Nanobody mutants against a Bacillales sigma-70

The site on this Bacillales RNA polymerase subunit sigma-70 posed a problem of mixed chemistry. Its helices and short loops placed charged and amide side chains beside aromatic and aliphatic ones, so a binder had to cover nonpolar surface without stranding polar groups. Structures and binding effects alike were evaluated in silico, not measured.

Target sequence: MQHDEEIISAAIQGDRIALQNLLKSEKEKLYRMAYTYVKNEDDALEVFQQTVLQAIESVHQLKEPQYFSTWLVRICINKALAFLKNNKKLIYMDEVEERNLDNGASADVAEQMDVSNALDSLPEKFKTALMLRYYQDFTVKQIATVMECPEGTVKTILHRGLGMLKKDLKGVYADERQRDFN

Starting nanobody: QVQLQESGGGLVQAGGSLRLSCAASERSISELAMGWFRQAPGREREFLAQISSILGNRYYAESVKDRTTISRDNAKNTVYLEMNNLNADDTGIYFCAAKYLGFDVANGRADYWGQGTQVTVSS

The two are predicted to dock like this:
């Protein structure tokens, strides 16, 4: 489901209505991407708003319309990561104290919840590559564009990232398999 | 439309270290992949290092990765190259490069280039 390149070209050339329509059509995707990083609705809205503002400021720099989706997702990831870097200590401390109120059992349950929690335990480059591949359905080429690295490097990151993810999830699903057998 | 200016070149003793700076103007580097290349006399331009705009991922040429560090300071709009244990083969003109979106700088496909700064390694 690709945007019409004529509409993207108009947006690049300054058509603000064309750009607004493109951003509106990408709203859910951008918000979900932001939420995946910040895990908070108000923070995800702020990252989304910053993404929209940057896209308006920068769209004229996009040289080829076919890169619009990867360009936009890249802005969103950059804003989300900058937000986390500036606010992560404060948000992390609050989240840890709230989780620790339920003792270690709550921490153990959080580690067993789902793929999203397992992704959060990975170094950022592996988490980002896996999210782009499996949440956004990007090809290796598109991921290489977003991450600004060679395709071979993306394949290696995905391979290693999947290995790390499967190792973390093996412990979670082993517990659930025992319950399912009962 | 970014202007890149390298600095920090000059004469360096063999076994010593160098620290190059690339100051950008006209535009923030926060959304640019940044890289360093060098060109020895009579040779083709050689990739040294790249740092992505997202995640700050760093990529190095195999020949220099053990002694080279690239870094960026988006607040100062500047990217740096540090290289240790220099030898005569490190003599050349060092170029800063930038690319907005798309393929990485490592393949020599950059949108913007600096003028270069001469580094000469003496024994």
């Amino acid at each position: 489901m690709q945007h019409d390149e004529e509409i993207i070209s108009a947006a690049i050339q300054g058509d603000r209505i064309a750009l607004q329509n493109l951003l509106k059509s990408e709203k859910e995707k951008l918000y979900r991407m932001a939420y995946t990083y910040v895990k908070n609705e108000d923070d995800a809205l702020e990252v989304f708003q910053q993404t929209v503002l940057q896209a308006i400021e920068s769209v004229h720099q996009l040289k080829e319309p076919q890169y619009f989706s990867t360009w936009l997702v890249r802005i969103c990831i950059n804003k989300a990561l900058a937000f986390l870097k500036n606010n992560k200590k404060l948000i992390y401390m609050d989240e840890v104290e709230e989780r620790n109120l339920d003792n270690g059992a709550s921490a153990d349950v959080a580690e067993q919840m789902d793929v999203s929690n397992a992704l959060d335990s990975l170094p950022e480059k592996f988490k980002t590559a896996l999210m782009l591949r499996y949440y956004q359905d990007f090809t290796v080429k598109q991921i290489a564009t977003v991450m600004e690295c060679p395709e071979g490097t993306v394949k290696t990151i995905l391979h290693r990232g999947l290995g790390m993810l499967k190792k973390d999830l093996k412990g979670v699903y082993a517990d659930e398999r025992q319950r399912d057998f009962n | 439309q970014v202007q890149l200016q390298e600095s920090g070149g000059g004469l360096v003793q063999a076994g010593g270290s160098l620290r190059l700076s690339c100051a950008a103007s006209e535009r923030s580097i926060s959304e640019l992949a940044m890289g360093w290349f060098r060109q020895a006399p009579g040779r083709e331009r050689e990739f040294l290092a790249q740092i992505s705009s997202i995640l700050g991922n760093r990529y190095y040429a195999e020949s220099v990765k053990d002694r080279t560090t690239i870094s960026r300071d988006n607040a100062k709009n500047t990217v740096y190259l540090e290289m240790n244990n220099l030898n005569a083969d490190d003599t050349g003109i060092y170029f800063c490069a930038a690319k907005y979106l798309g393929f990485d700088v490592a393949n020599g496909r950059a949108d913007y280039w600096g003028q270069g700064t001469q580094v000469t390694v003496s024994s």

Numbering is sequential along each chain, not an antibody scheme. Mutations always refer to the nanobody, and each mutant was compared with the parent sequence, meaning the best design at that point.

1. With R27K/S30T/Y59E/G102L, predicted affinity fell far below that of the parent sequence. The mutant had no reliable pose. In the parent, R27 had hydrogen-bonded to target Q61, Y59 had rested on target C149, G102 had grazed target A144, T145 and E148, and S30 had made no stable contact. No single mutation could be blamed.

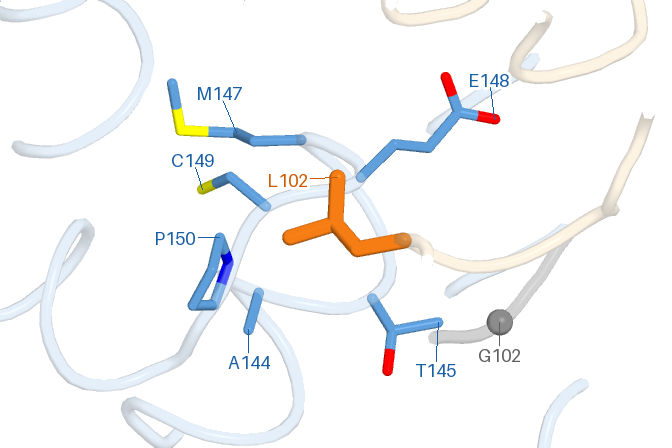
G102L laid onto the parent pose near target A144, T145 and E148, with the old side chain gray, the new one orange and target residues blue. Each close-up shows one of several predicted models, with close polar atoms joined by dashes; the description keeps to bonds found in a majority of the models.

2. What Y59G did was reduce predicted binding. The CDR2 tyrosine had lain against target C149, and with glycine the complex could not be modelled with confidence. Removing the ring probably uncovered this part of the target loop and made the nanobody backbone more flexible.

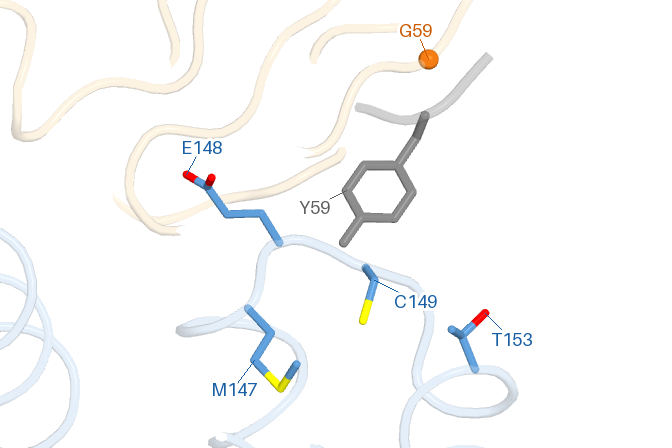
Y59G with target M147, E148, C149 and T153.

3. The binder with Y100S was predicted to underperform the parent sequence. In CDR3, Y100 had packed against target Q61 and W71 and hydrogen-bonded to W71. Serine gave no dependable pose, presumably because it kept a hydroxyl but lacked the ring's reach and surface.

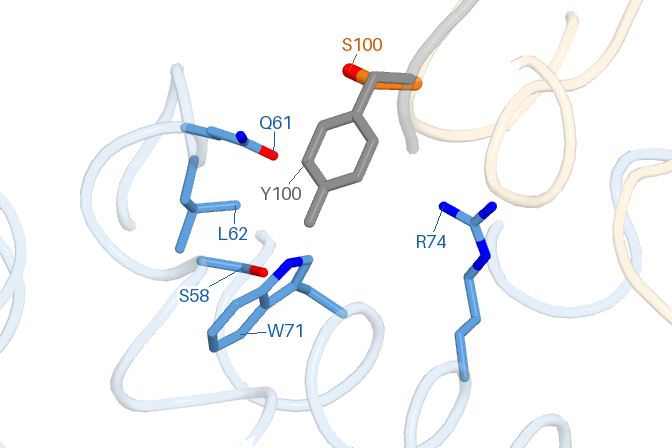
Y100S with target Q61, W71 and R74.

4. The predicted effect of Y100D on binding was a reduction. The pose was again uncertain. Although target R74 was nearby, a short carboxylate apparently could not replace an aromatic ring against target Q61 and W71.

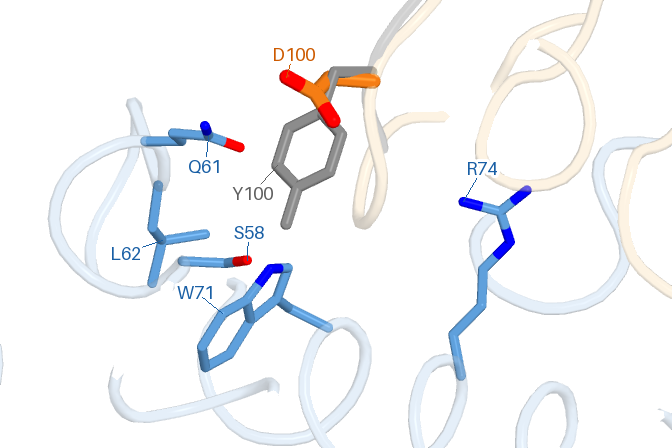
Y100D with target Q61, W71 and R74.

5. With E31V, computed affinity dropped steeply. In CDR1, E31 had packed against and hydrogen-bonded to target Q54, while its backbone bonded to target R74. The mutant had no settled pose. Valine is short, nonpolar and branched near the backbone, which may have disturbed both kinds of contact.

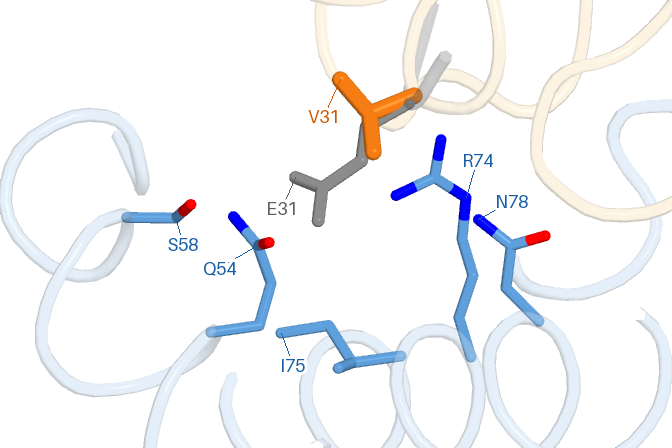
E31V laid onto the parent pose beside target Q54, S58 and R74.

6. L32Y boosted predicted binding, and the mutant became the parent sequence. The CDR1 leucine had only brushed target R74, whereas tyrosine hydrogen-bonded to target Q61, which lost its bond to nanobody R27. Elsewhere, nanobody F103 settled against target E148, C149 and P150. The gain may have come from a longer, polar-tipped side chain reaching Q61, from the new CDR3 packing, or from both.

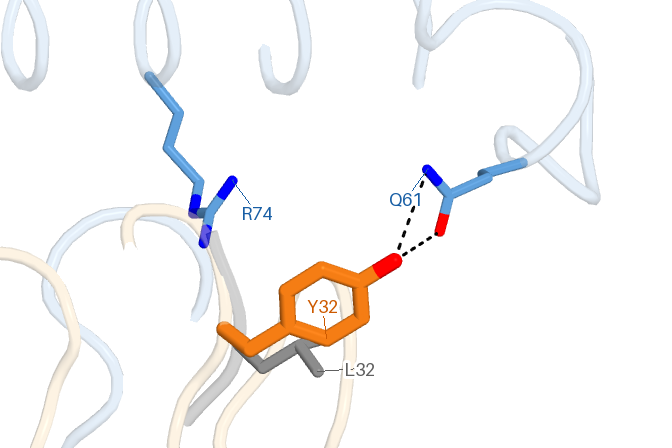
L32Y with target Q61 and R74.

7. The binder with S30T/E31P/S53Q/Y100L fell far short of the parent sequence in the prediction. No convincing pose emerged. In the parent, S30 had grazed target N78, E31 had bonded to target Q54, S58 and R74, S53 to target R74 and E148, and Y100 to target W71. Proline lacks a backbone NH, glutamine is bulkier than serine and leucine has no polar tip, but their effects could not be separated.

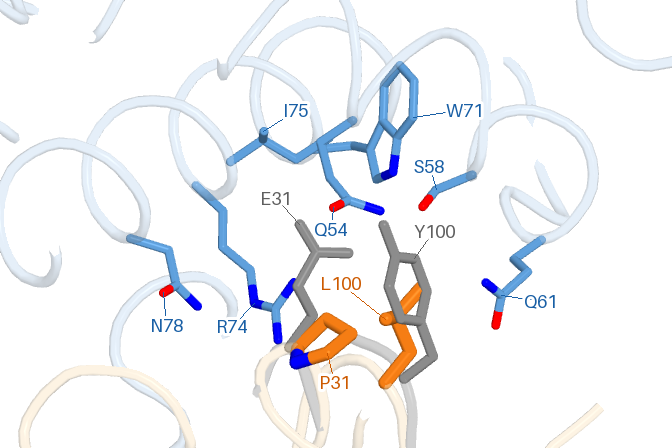
Y100L and E31P laid onto the parent pose near target Q54, Q61, W71 and R74.

8. The computed effect of L55E was a large reduction in binding. In CDR2, L55 had nestled against target L81, E124 and K125, and glutamate left the pose unresolved. Despite its charged residues, this patch seemed to serve as a nonpolar surface, where a carboxylate would be costly to bury and could repel E124.

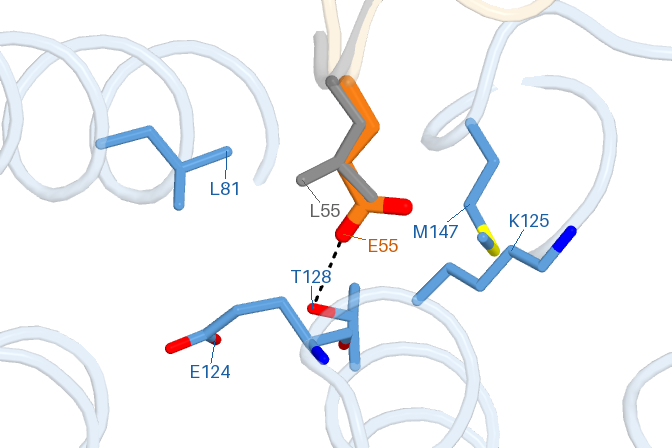
L55E with target L81, E124 and K125.

9. With S30T alone, predicted affinity decreased sharply. The CDR1 serine had made only glancing contact with target N78, yet one extra methyl group left no trustworthy pose. The contacts did not explain this, though branching may have altered the loop's shape. S30T could also have contributed to the results of mutants 1 and 7.

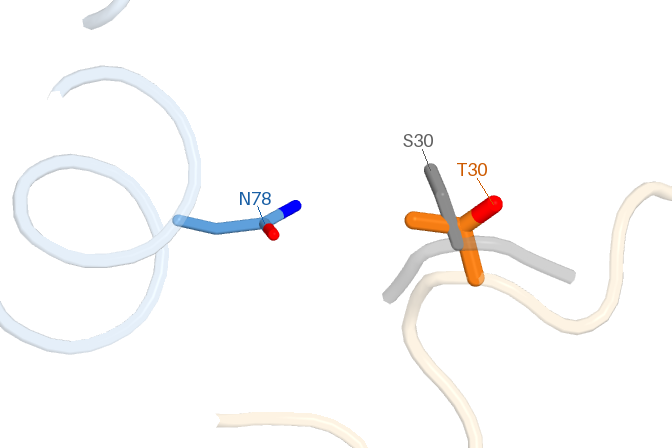
S30T with target N78.

10. S53I/L55K/Y100D/F103L greatly reduced predicted binding. The pose could not be established. The mutations removed the S53 hydroxyl beside target R74 and E148, put charges where L55 had met target L81 and Y100 had met target W71, and took the F103 ring off target E148 to P150. Y100D had already been unfavorable alone, but each mutation's share here was unknown.

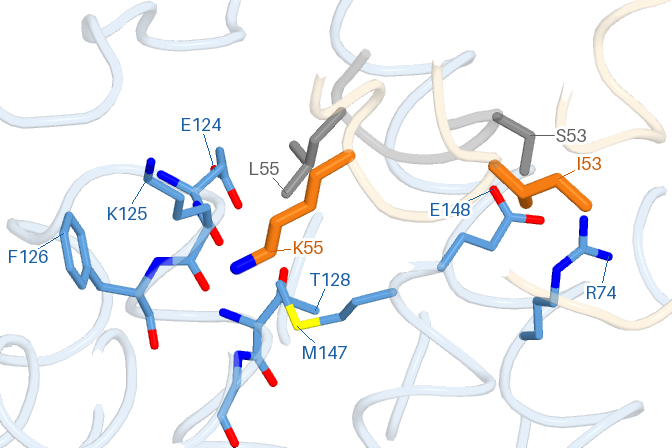
L55K and S53I laid onto the parent pose near target R74, E124, K125 and E148.

11. The binder with G102A was predicted to underperform the parent sequence by a wide margin. The CDR3 glycine had skimmed target T145 and E148, and alanine skimmed R74 and T145 instead. Nanobody Q50 lost its hydrogen bond to the target E148 backbone, while nanobody L55 and L101 came away from target L81 and T145, respectively. These scattered losses suggested that the fit depended on glycine's small size or backbone freedom.

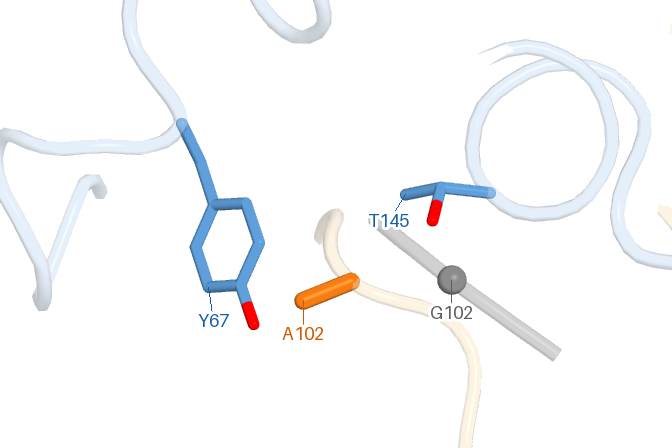
G102A with target Y67 and T145.

12. The effect of E31T on modelled binding was a large reduction. Glutamate had hydrogen-bonded to target Q54 and S58, with its backbone on target R74, and threonine yielded no firm pose. Since valine had fared similarly, polarity alone seemed insufficient, and the position probably needed a long side chain without branching near the backbone.

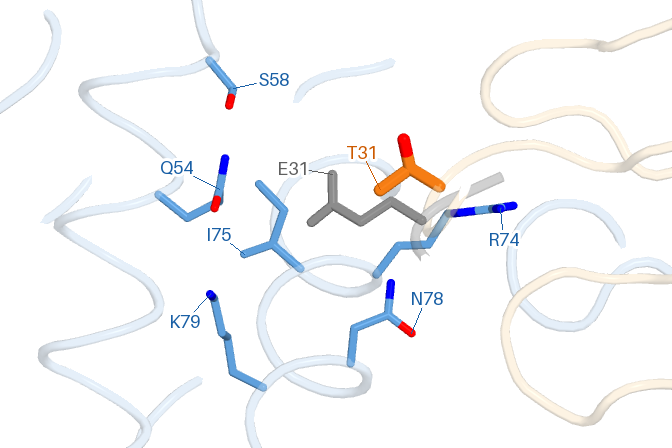
E31T with target Q54, S58 and R74.

13. With N57L, predicted affinity increased, and the mutation was carried forward. The CDR2 asparagine had hardly reached target K125 and M147, whereas leucine packed against both and against C149. A nonpolar side chain likely suited the two sulfur-containing residues and the lysine's aliphatic stem. The gain came even though nanobody S52 lost its packing on target E148 and nanobody S53 its bond to target R74.

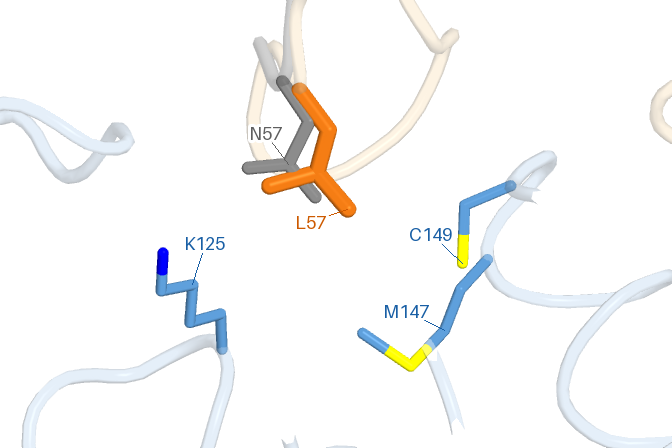
N57L with target K125, M147 and C149.

14. F103S reduced predicted binding. The CDR3 phenylalanine had covered target E148, C149 and P150. Serine instead touched target A144 and formed a backbone-to-backbone hydrogen bond with C149, which in this background apparently did not make up for the ring.

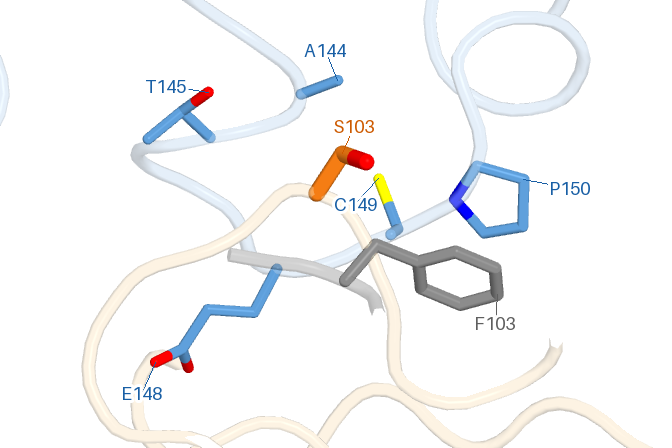
F103S with target A144, E148, C149 and P150.

15. The binder with S52G was expected to bind far more weakly than the parent sequence. The CDR2 serine had lightly touched target M147 and E148, and glycine grazed only E148. Nanobody S53, I54 and L55 gained contacts, but E31 lost target S58, I54 lost target M147 and L101 lost target R74. This mixed exchange did not account for so large a drop, although glycine may have loosened CDR2.

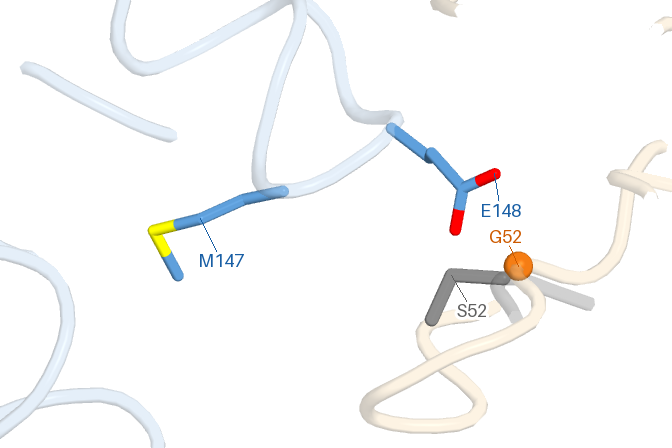
S52G with target M147 and E148.

16. The predicted effect of M34V was weaker binding. Neither side chain made steady contact with the target, so the effect was presumably indirect, through the packing that supports CDR1. Nanobody R27 moved from target Q61 to S58, and nanobody E31 lost its hold on target Q54. New contacts from nanobody S53 to target R74 and L55 to target M147 apparently did not compensate.

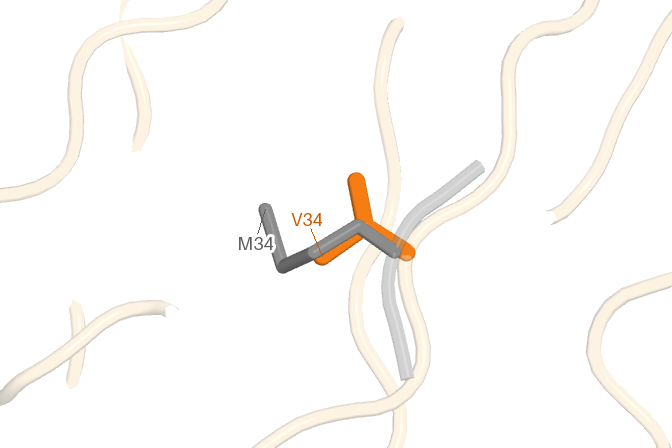
M34V, with no target residue close enough to be drawn.

17. With A33L/F103S/A106V/R109D, predicted affinity rose above that of the parent sequence, and all four mutations were kept. L33 in CDR1 packed against target E148, as alanine had. S103 again traded the ring's contacts for target A144 and the C149 backbone, while CDR3 positions 106 and 109 made no stable target contact before or after. Nanobody S52 regained target E148 and S53 regained target R74, although R27 lost target Q61 and L101 lost R74. Because F103S alone had been unfavorable, the gain seemed to depend on one or more of its companions, none of which was tested singly.

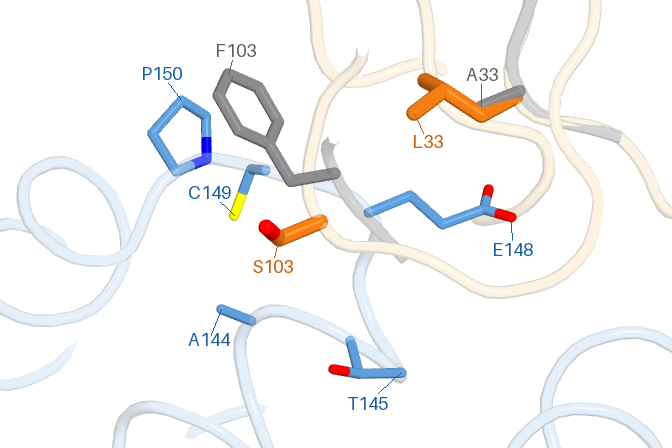
F103S and A33L with target A144, E148, C149 and P150.

The best design overall was mutant 17, which carried L32Y/A33L/N57L/F103S/A106V/R109D. Its interface was modelled with confidence, and it was predicted to bind far better than the starting nanobody.

Final nanobody: QVQLQESGGGLVQAGGSLRLSCAASERSISEYLMGWFRQAPGREREFLAQISSILGLRYYAESVKDRTTISRDNAKNTVYLEMNNLNADDTGIYFCAAKYLGSDVVNGDADYWGQGTQVTVSS

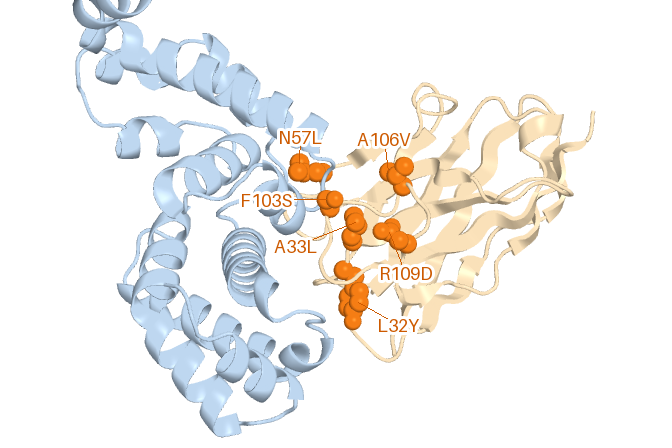
The whole final complex, with the target pale blue, the nanobody pale orange and side chains that differ from the start as orange spheres.

Around target Q54, Q61 and W71, the predictions favored long or aromatic side chains with polar tips: nanobody E31, Y32 and Y100. In the final model, E31 kept its packing on Q54 and its backbone bond to target R74, suggesting that its shape mattered as well as its carboxylate. Nanobody D111 formed a salt bridge with target K63, but was never varied.

Across target L81, K125 and M147 to P150, the predictions favored nonpolar cover from nanobody L55, L57 and Y59. Target E148 was held by hydrogen bonds from nanobody S53 and packing from L33 and S52. Position 103 favored phenylalanine over serine in a direct comparison, and serine was retained only in combination.

The predictions argued against charge at nanobody position 55, small side chains at 59 or 100, and short branched ones at 31. They also favored leaving S30, M34, S52 and G102 alone, since small changes there were costly despite little direct contact with the target.